# A minibinder against a HicA family toxin

The target is a type II toxin-antitoxin system HicA family toxin from the DPANN group.

Target sequence: MGEKLPVLSGREVISILVHAGFQVKRQTGSHVHLIGINKQTQQRTLVTVPVHGSKEVLPKTLLSILRQAGIARDDFQRLVDN

Starting binder sequence: MEEDIEEYIEYLIKTLAKFKESGDDEELIEIIKETLKKLGFPNFEFDDDFTHKDLIELFKFLIEIAIEEREELQ

Modelled complex:
Amino acid sequence: MGEKLPVLSGREVISILVHAGFQVKRQTGSHVHLIGINKQTQQRTLVTVPVHGSKEVLPKTLLSILRQAGIARDDFQRLVDN
Amino acid sequence: MEEDIEEYIEYLIKTLAKFKESGDDEELIEIIKETLKKLGFPNFEFDDDFTHKDLIELFKFLIEIAIEEREELQ
Repeated sequence: MGEKLPVLSGREVISILVHAGFQVKRQTGSHVHLIGINKQTQQRTLVTVPVHGSKEVLPKTLLSILRQAGIARDDFQRLVDN
Repeated sequence: MEEDIEEYIEYLIKTLAKFKESGDDEELIEIIKETLKKLGFPNFEFDDDFTHKDLIELFKFLIEIAIEEREELQ
């Protein structure tokens, strides 16, 4: 039930982060960098998302993104569902 | 005790020039981690997809942030 992460492309992850208040600052060939406030620490954070067309972000990479953003898995799932 | 922000930016630019040619990614990653911490991004994590080019582009971005912060101290 709550054990699996959603399966999302890099672009989908970026879209969710932007709606959560992160701002895209720099795009490279394979990574997009966003800046915002880590929701857990309330400190400025740089979050990086790999983008490879429609290829899905690996689960461990998604967990890393969530740690960088300070977003709990349940809160992220809620953002995905909206 | 206040480091000279101009000297720090100069150091970063010289470091960028050094690593654009060399391809020593292990050393560049450590320098990027230090730079991230100094600029106030302690939670940053690398994934397995970073290429040499991605590291260079990230470092360029960090230098731009440092320059913007120098202007804010104005």

All structures here are computed, and every effect comes from comparing predicted interfaces rather than from measurement.

## The binder's loop and third helix

Design 1. As a result of E45→D in the binder's loop, predicted affinity is lost relative to the starting binder, the first baseline. Aspartate keeps the hydrogen bond to target S64 and the salt bridge with R67, but loses the packing against S64 and a backbone hydrogen bond to Q68. Since the charge is unchanged, glutamate's extra reach probably matters.

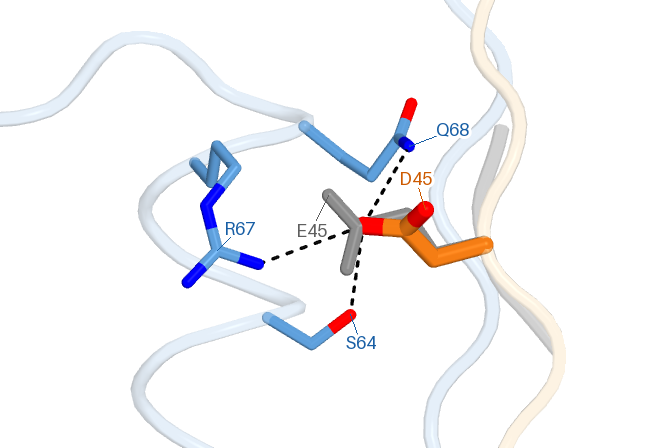
E45→D beside target S64, R67 and Q68, with the old side chain gray, the new one orange and target residues blue. These views use one predicted model apiece and draw its polar contacts as dashes; the text goes by what most predictions agree on, which may be fewer bonds.

Design 2. Due to E64→I in helix 3, the modelled interaction is undermined. Glutamate forms a salt bridge with target R26, which the uncharged isoleucine only grazes. Among other shifts, binder D49 loses its hydrogen bond to target H52.

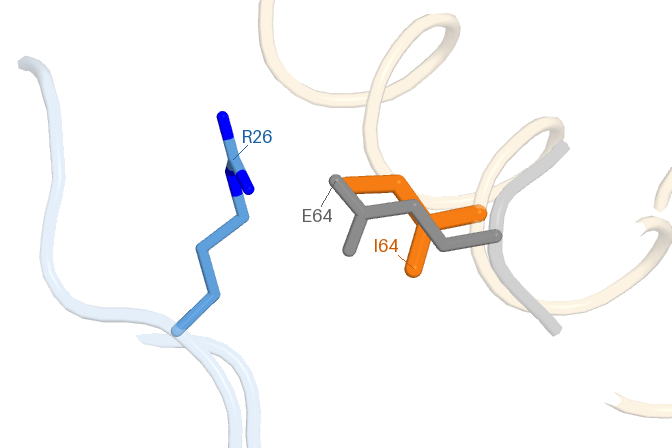
E64→I beside target R26.

Design 3. After F44→H, E45→Q and D47→K in the loop and L58→V in helix 3, the binder is expected to hold the target far more loosely than the baseline does. In the baseline, F44 rests on target L46 and T48, E45 pairs with target R67, and D47 hydrogen-bonds to target H31. The mutant cannot be placed reliably, so its contacts are unknown and no single mutation can be blamed.

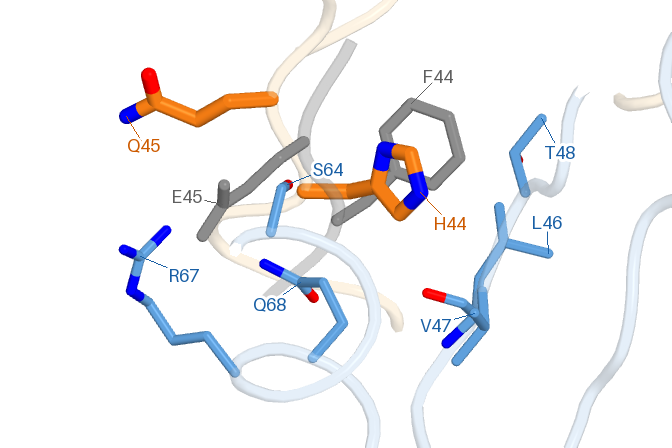
E45→Q and F44→H with target L46, T48, S64, R67 and Q68.

Design 4. In this model, P42→Q appears to leave the binder no better or worse at binding. The loop proline has no lasting contact, while glutamine lies against target Q43. That seems to add little, and the baseline keeps proline.

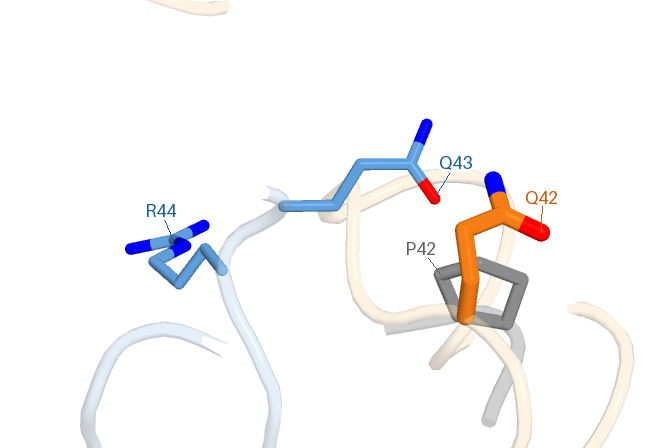
P42→Q near target Q43 and R44.

Design 5. As a result of G40→Y and D47→W in the loop and D54→Y in helix 3, much predicted affinity is lost. Bulky rings replace a glycine near target R44 and two aspartates that hydrogen-bond to target H31 and S30. Crowding is a plausible cause, but there is no trustworthy bound arrangement to confirm it.

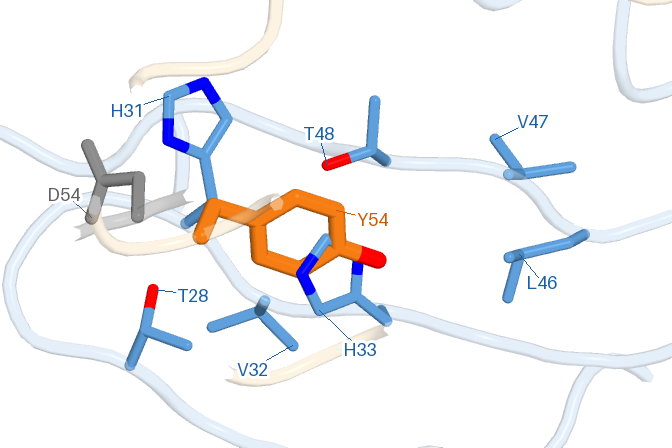
D54→Y laid onto the baseline's pose, with target residues including T28, H31 and H33.

Design 6. Due to E64→Y, the computed interaction is weakened. Tyrosine only brushes target R26, and the loop loses packing on target H31 and its hydrogen bond to target H52. As with isoleucine, the missing negative charge is a likely cause.

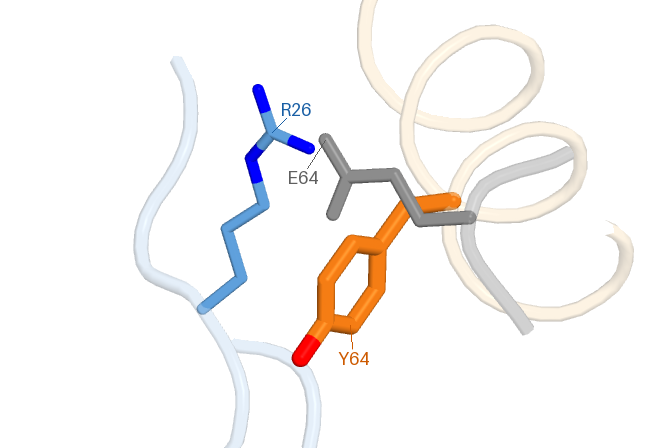
E64→Y beside target R26.

Design 7. After E45→N in the loop and F61→Y and E69→Y in helix 3, the predicted grip is far looser than the baseline's. Asparagine scarcely reaches target S64, R67 and Q68. Binder F61 covers K25, R26, H33, I35 and L46 on the target's strands, of which tyrosine retains only R26 and H33. Binder Y69 gives up the salt bridge with target R44. Any of these losses could contribute.

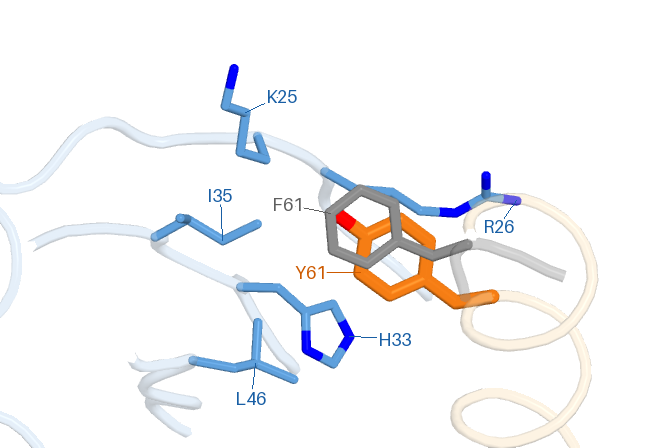
F61→Y with target K25, R26, H33, I35 and L46.

## Around target H31 and the target's helix

Design 8. In this model, the loop mutations E45→S, D47→S, D49→G and F50→M appear to leave the binder much worse at binding. Binder S45 keeps only the backbone hydrogen bond to target Q68. The other positions lose their hydrogen bonds to target H31 and H52 and their packing on H31, T48 and P50. New contacts from binder N43 and D54 apparently do not compensate.

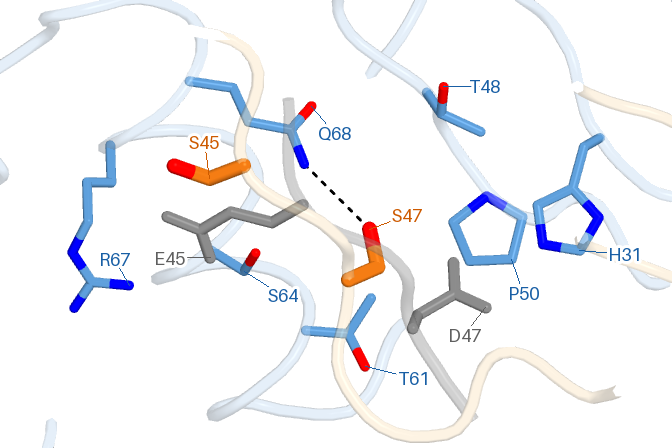
E45→S and D47→S with target residues including H31, T48, S64 and R67.

Design 9. As a result of F44→Y and F50→M in the loop and D54→E and E69→D in helix 3, predicted affinity is gained. Tyrosine preserves the ring's packing on target L46 and T48 and adds a hydrogen bond to T48. Where binder D54 bonds only to target S30, the longer glutamate bonds to the S30 backbone and to H31, and lies against T28 and H31. Methionine keeps target H31 but lets go of T48, and binder D69 still pairs with target R44. The new hydrogen bonds may explain the gain, though no mutation is tested alone. All four enter the baseline.

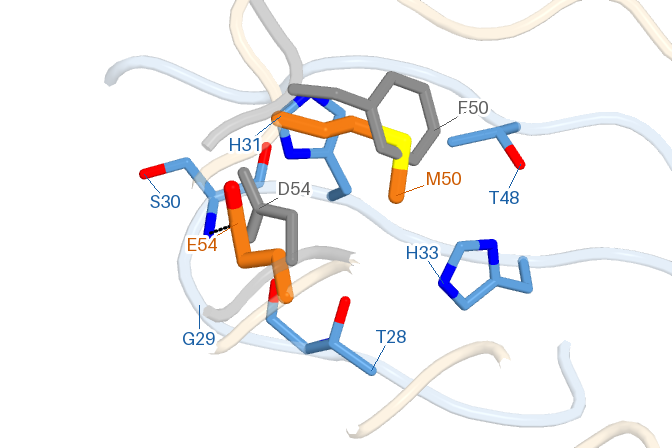
D54→E and F50→M with target residues including T28, S30, H31 and T48.

Design 10. Due to E45→N, this time alone, the modelled interaction is undermined. The shorter, neutral side chain loses the salt bridge with target R67 and the hydrogen bonds to S64 and Q68, and packing around target H31 also thins. This again suggests that the target's helix suits a long, acidic partner.

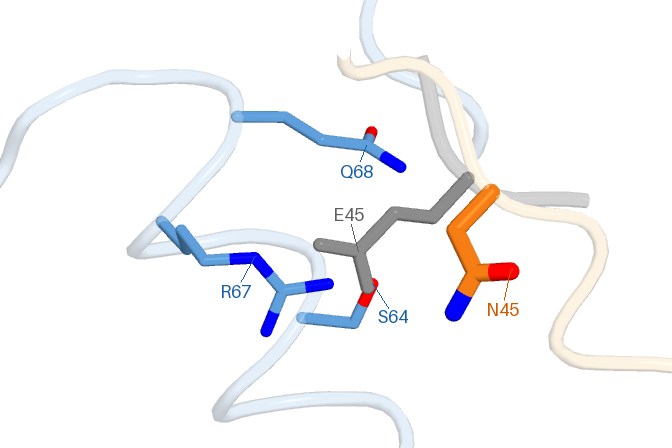
E45→N beside target S64, R67 and Q68.

## The target's strands and the edges of the site

Design 11. After L58→F in helix 3, the binder is predicted to hold on more tightly than the baseline does. Leucine hardly reaches target H33 and L46, whereas phenylalanine packs against both, and binder F61 gains contact with L46 too. The larger ring probably fills spare room over the strands. Binder D47 loses its contacts with target H31 and P50, while binder D49 settles against H31. The baseline now carries F58.

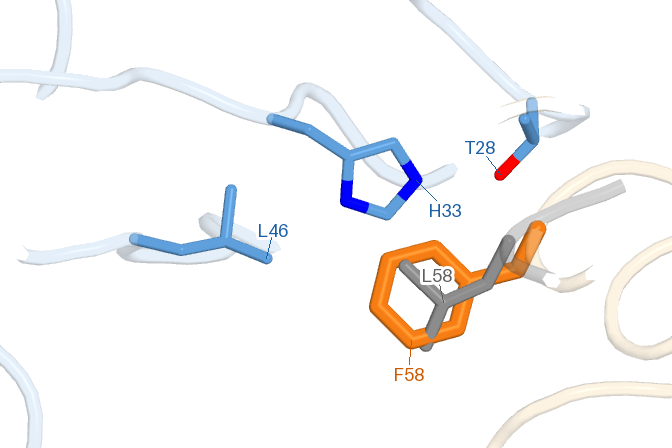
L58→F with target T28, H33 and L46.

Design 12. In this model, E45→Y, E54→L and F58→L appear to make binding much worse. Tyrosine still touches the target's helix but has no salt bridge with R67. Binder L54 leans on target H31 without glutamate's hydrogen bonds, and binder L58 falls short of target H33 and L46. Separate patches suffer together, so their shares in the loss are unclear.

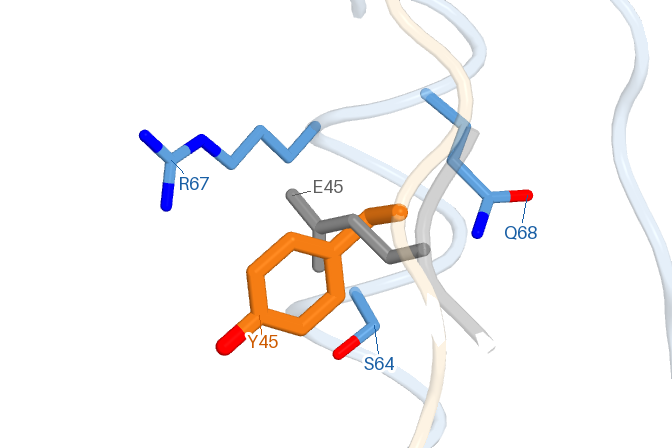
E45→Y beside target S64, R67 and Q68.

Design 13. As a result of P42→Q on the current baseline, predicted affinity is neither gained nor lost. Glutamine merely skims target Q43, little different from proline's lack of contact. Proline stays.

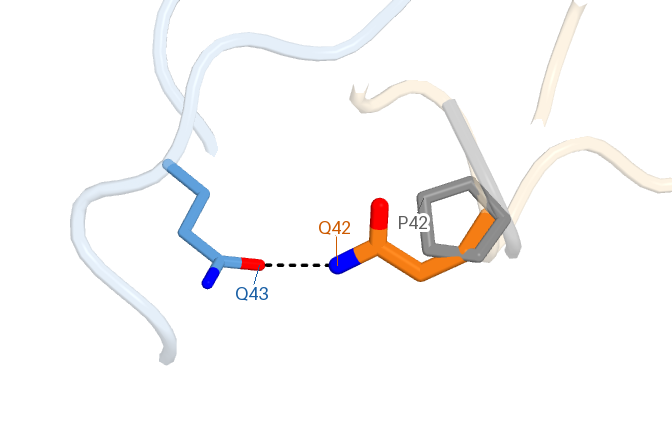
P42→Q near target Q43.

Design 14. Due to L39→I in helix 2 and E64→D and R70→Y in helix 3, the computed interaction is reinforced. Binder position 39 keeps its backbone hydrogen bond to target R44, aspartate keeps the salt bridge with target R26, and position 70 has no stable contact before or after. Binder E54 stops packing on target T28. These contacts do not explain the gain. All three mutations carry forward.

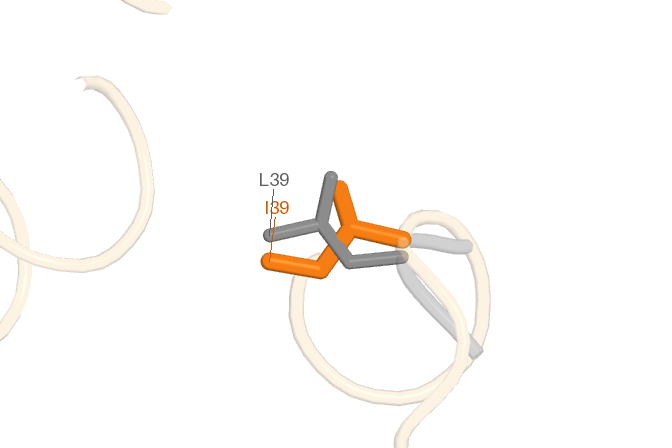
L39→I, with no target residue close enough to be drawn.

Design 15. After Y44→I in the loop, the binder is expected to hold on far more loosely than the baseline does. The packing on target L46 and T48 and the hydrogen bond to T48 disappear, leaving a glancing contact with target Q68. Phenylalanine also packs here, so the site probably needs the shape and reach of a ring, which branched isoleucine lacks.

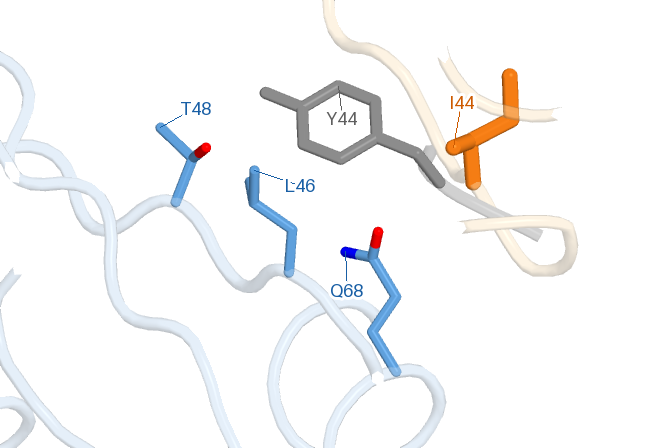
Y44→I with target L46, T48 and Q68.

Design 16. In this model, F58→R, F61→Y and D64→L in helix 3 appear to leave the binder far worse at binding. The mutations put a charge and a hydroxyl where phenylalanines cover target H33 and L46, and remove the acid facing target R26. Burying those polar groups could be costly, but the binder's placement is too uncertain to tell.

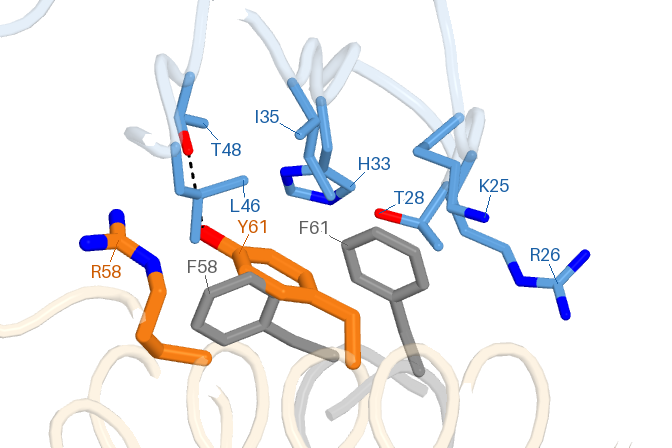
F61→Y and F58→R with target residues including R26, H33 and L46.

Design 17. As a result of E57→A, F61→L, D64→Q and E68→Q in helix 3, predicted affinity is lost. Alanine still rests on target T28, and binder position 68 loses only a faint contact with target K25. Leucine keeps target K25, R26 and H33 but misses L46, while binder Q64 trades the salt bridge with R26 for a hydrogen bond. These last two changes are the likelier causes, though neither is isolated.

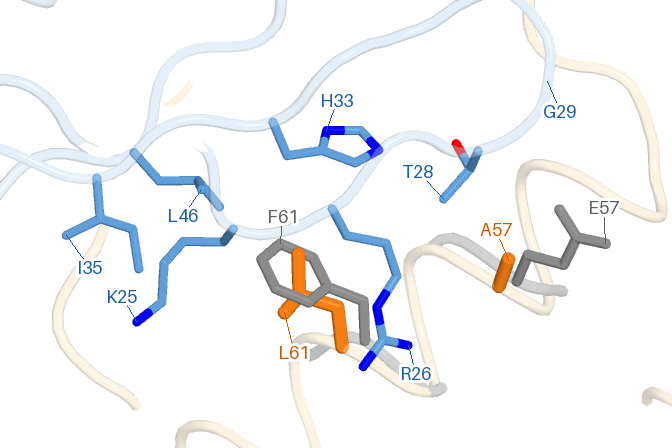
F61→L and E57→A with target residues including R26, T28, H33 and L46.

## The whole interface

Design 14 is the best overall, with a confidently modelled interface and far better predicted binding than the starting binder. It carries L39→I, F44→Y, F50→M, D54→E, L58→F, E64→D, E69→D and R70→Y.

Final binder sequence: MEEDIEEYIEYLIKTLAKFKESGDDEELIEIIKETLKKIGFPNYEFDDDMTHKELIEFFKFLIDIAIEDYEELQ

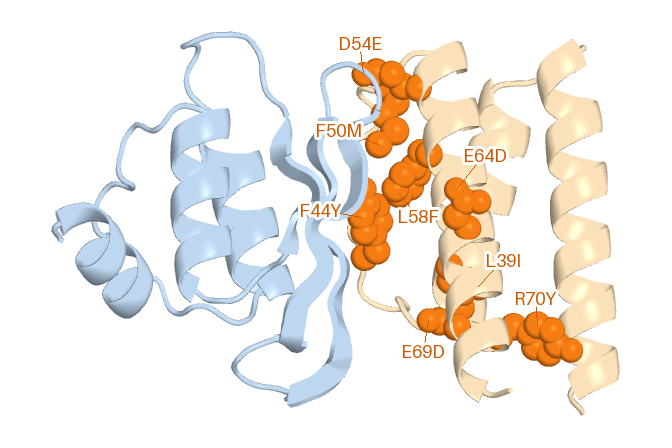
The final complex, with the target pale blue, the binder pale orange and side chains that differ from the start as orange spheres.

The predictions favor aromatic rings over the target's strands around H33, L46 and T48: tyrosine at binder position 44 and phenylalanine at 58 and 61, alongside the unchanged F41. Single mutations support the rings at 44 and 58, while the case for F61 rests on combined changes.

Around these rings, they favor acidic side chains. Binder position 45 does best with glutamate, which spans target S64, R67 and Q68. Either acid at binder positions 64 and 69 pairs with target R26 and R44, respectively. Glutamate at binder position 54 hydrogen-bonds to target S30 and H31, though neither 54 nor 69 is tested alone. Binder position 42 accepts proline or glutamine.

The predictions argue against shortening or neutralizing binder E45, replacing the acid at 64 with a hydrophobic residue, and exchanging the rings at 44 or 58 for smaller aliphatic side chains. On the weaker evidence of combined mutations, they also disfavor more polar groups at 58 and 61 and bulky rings at 47 and 54, next to target H31.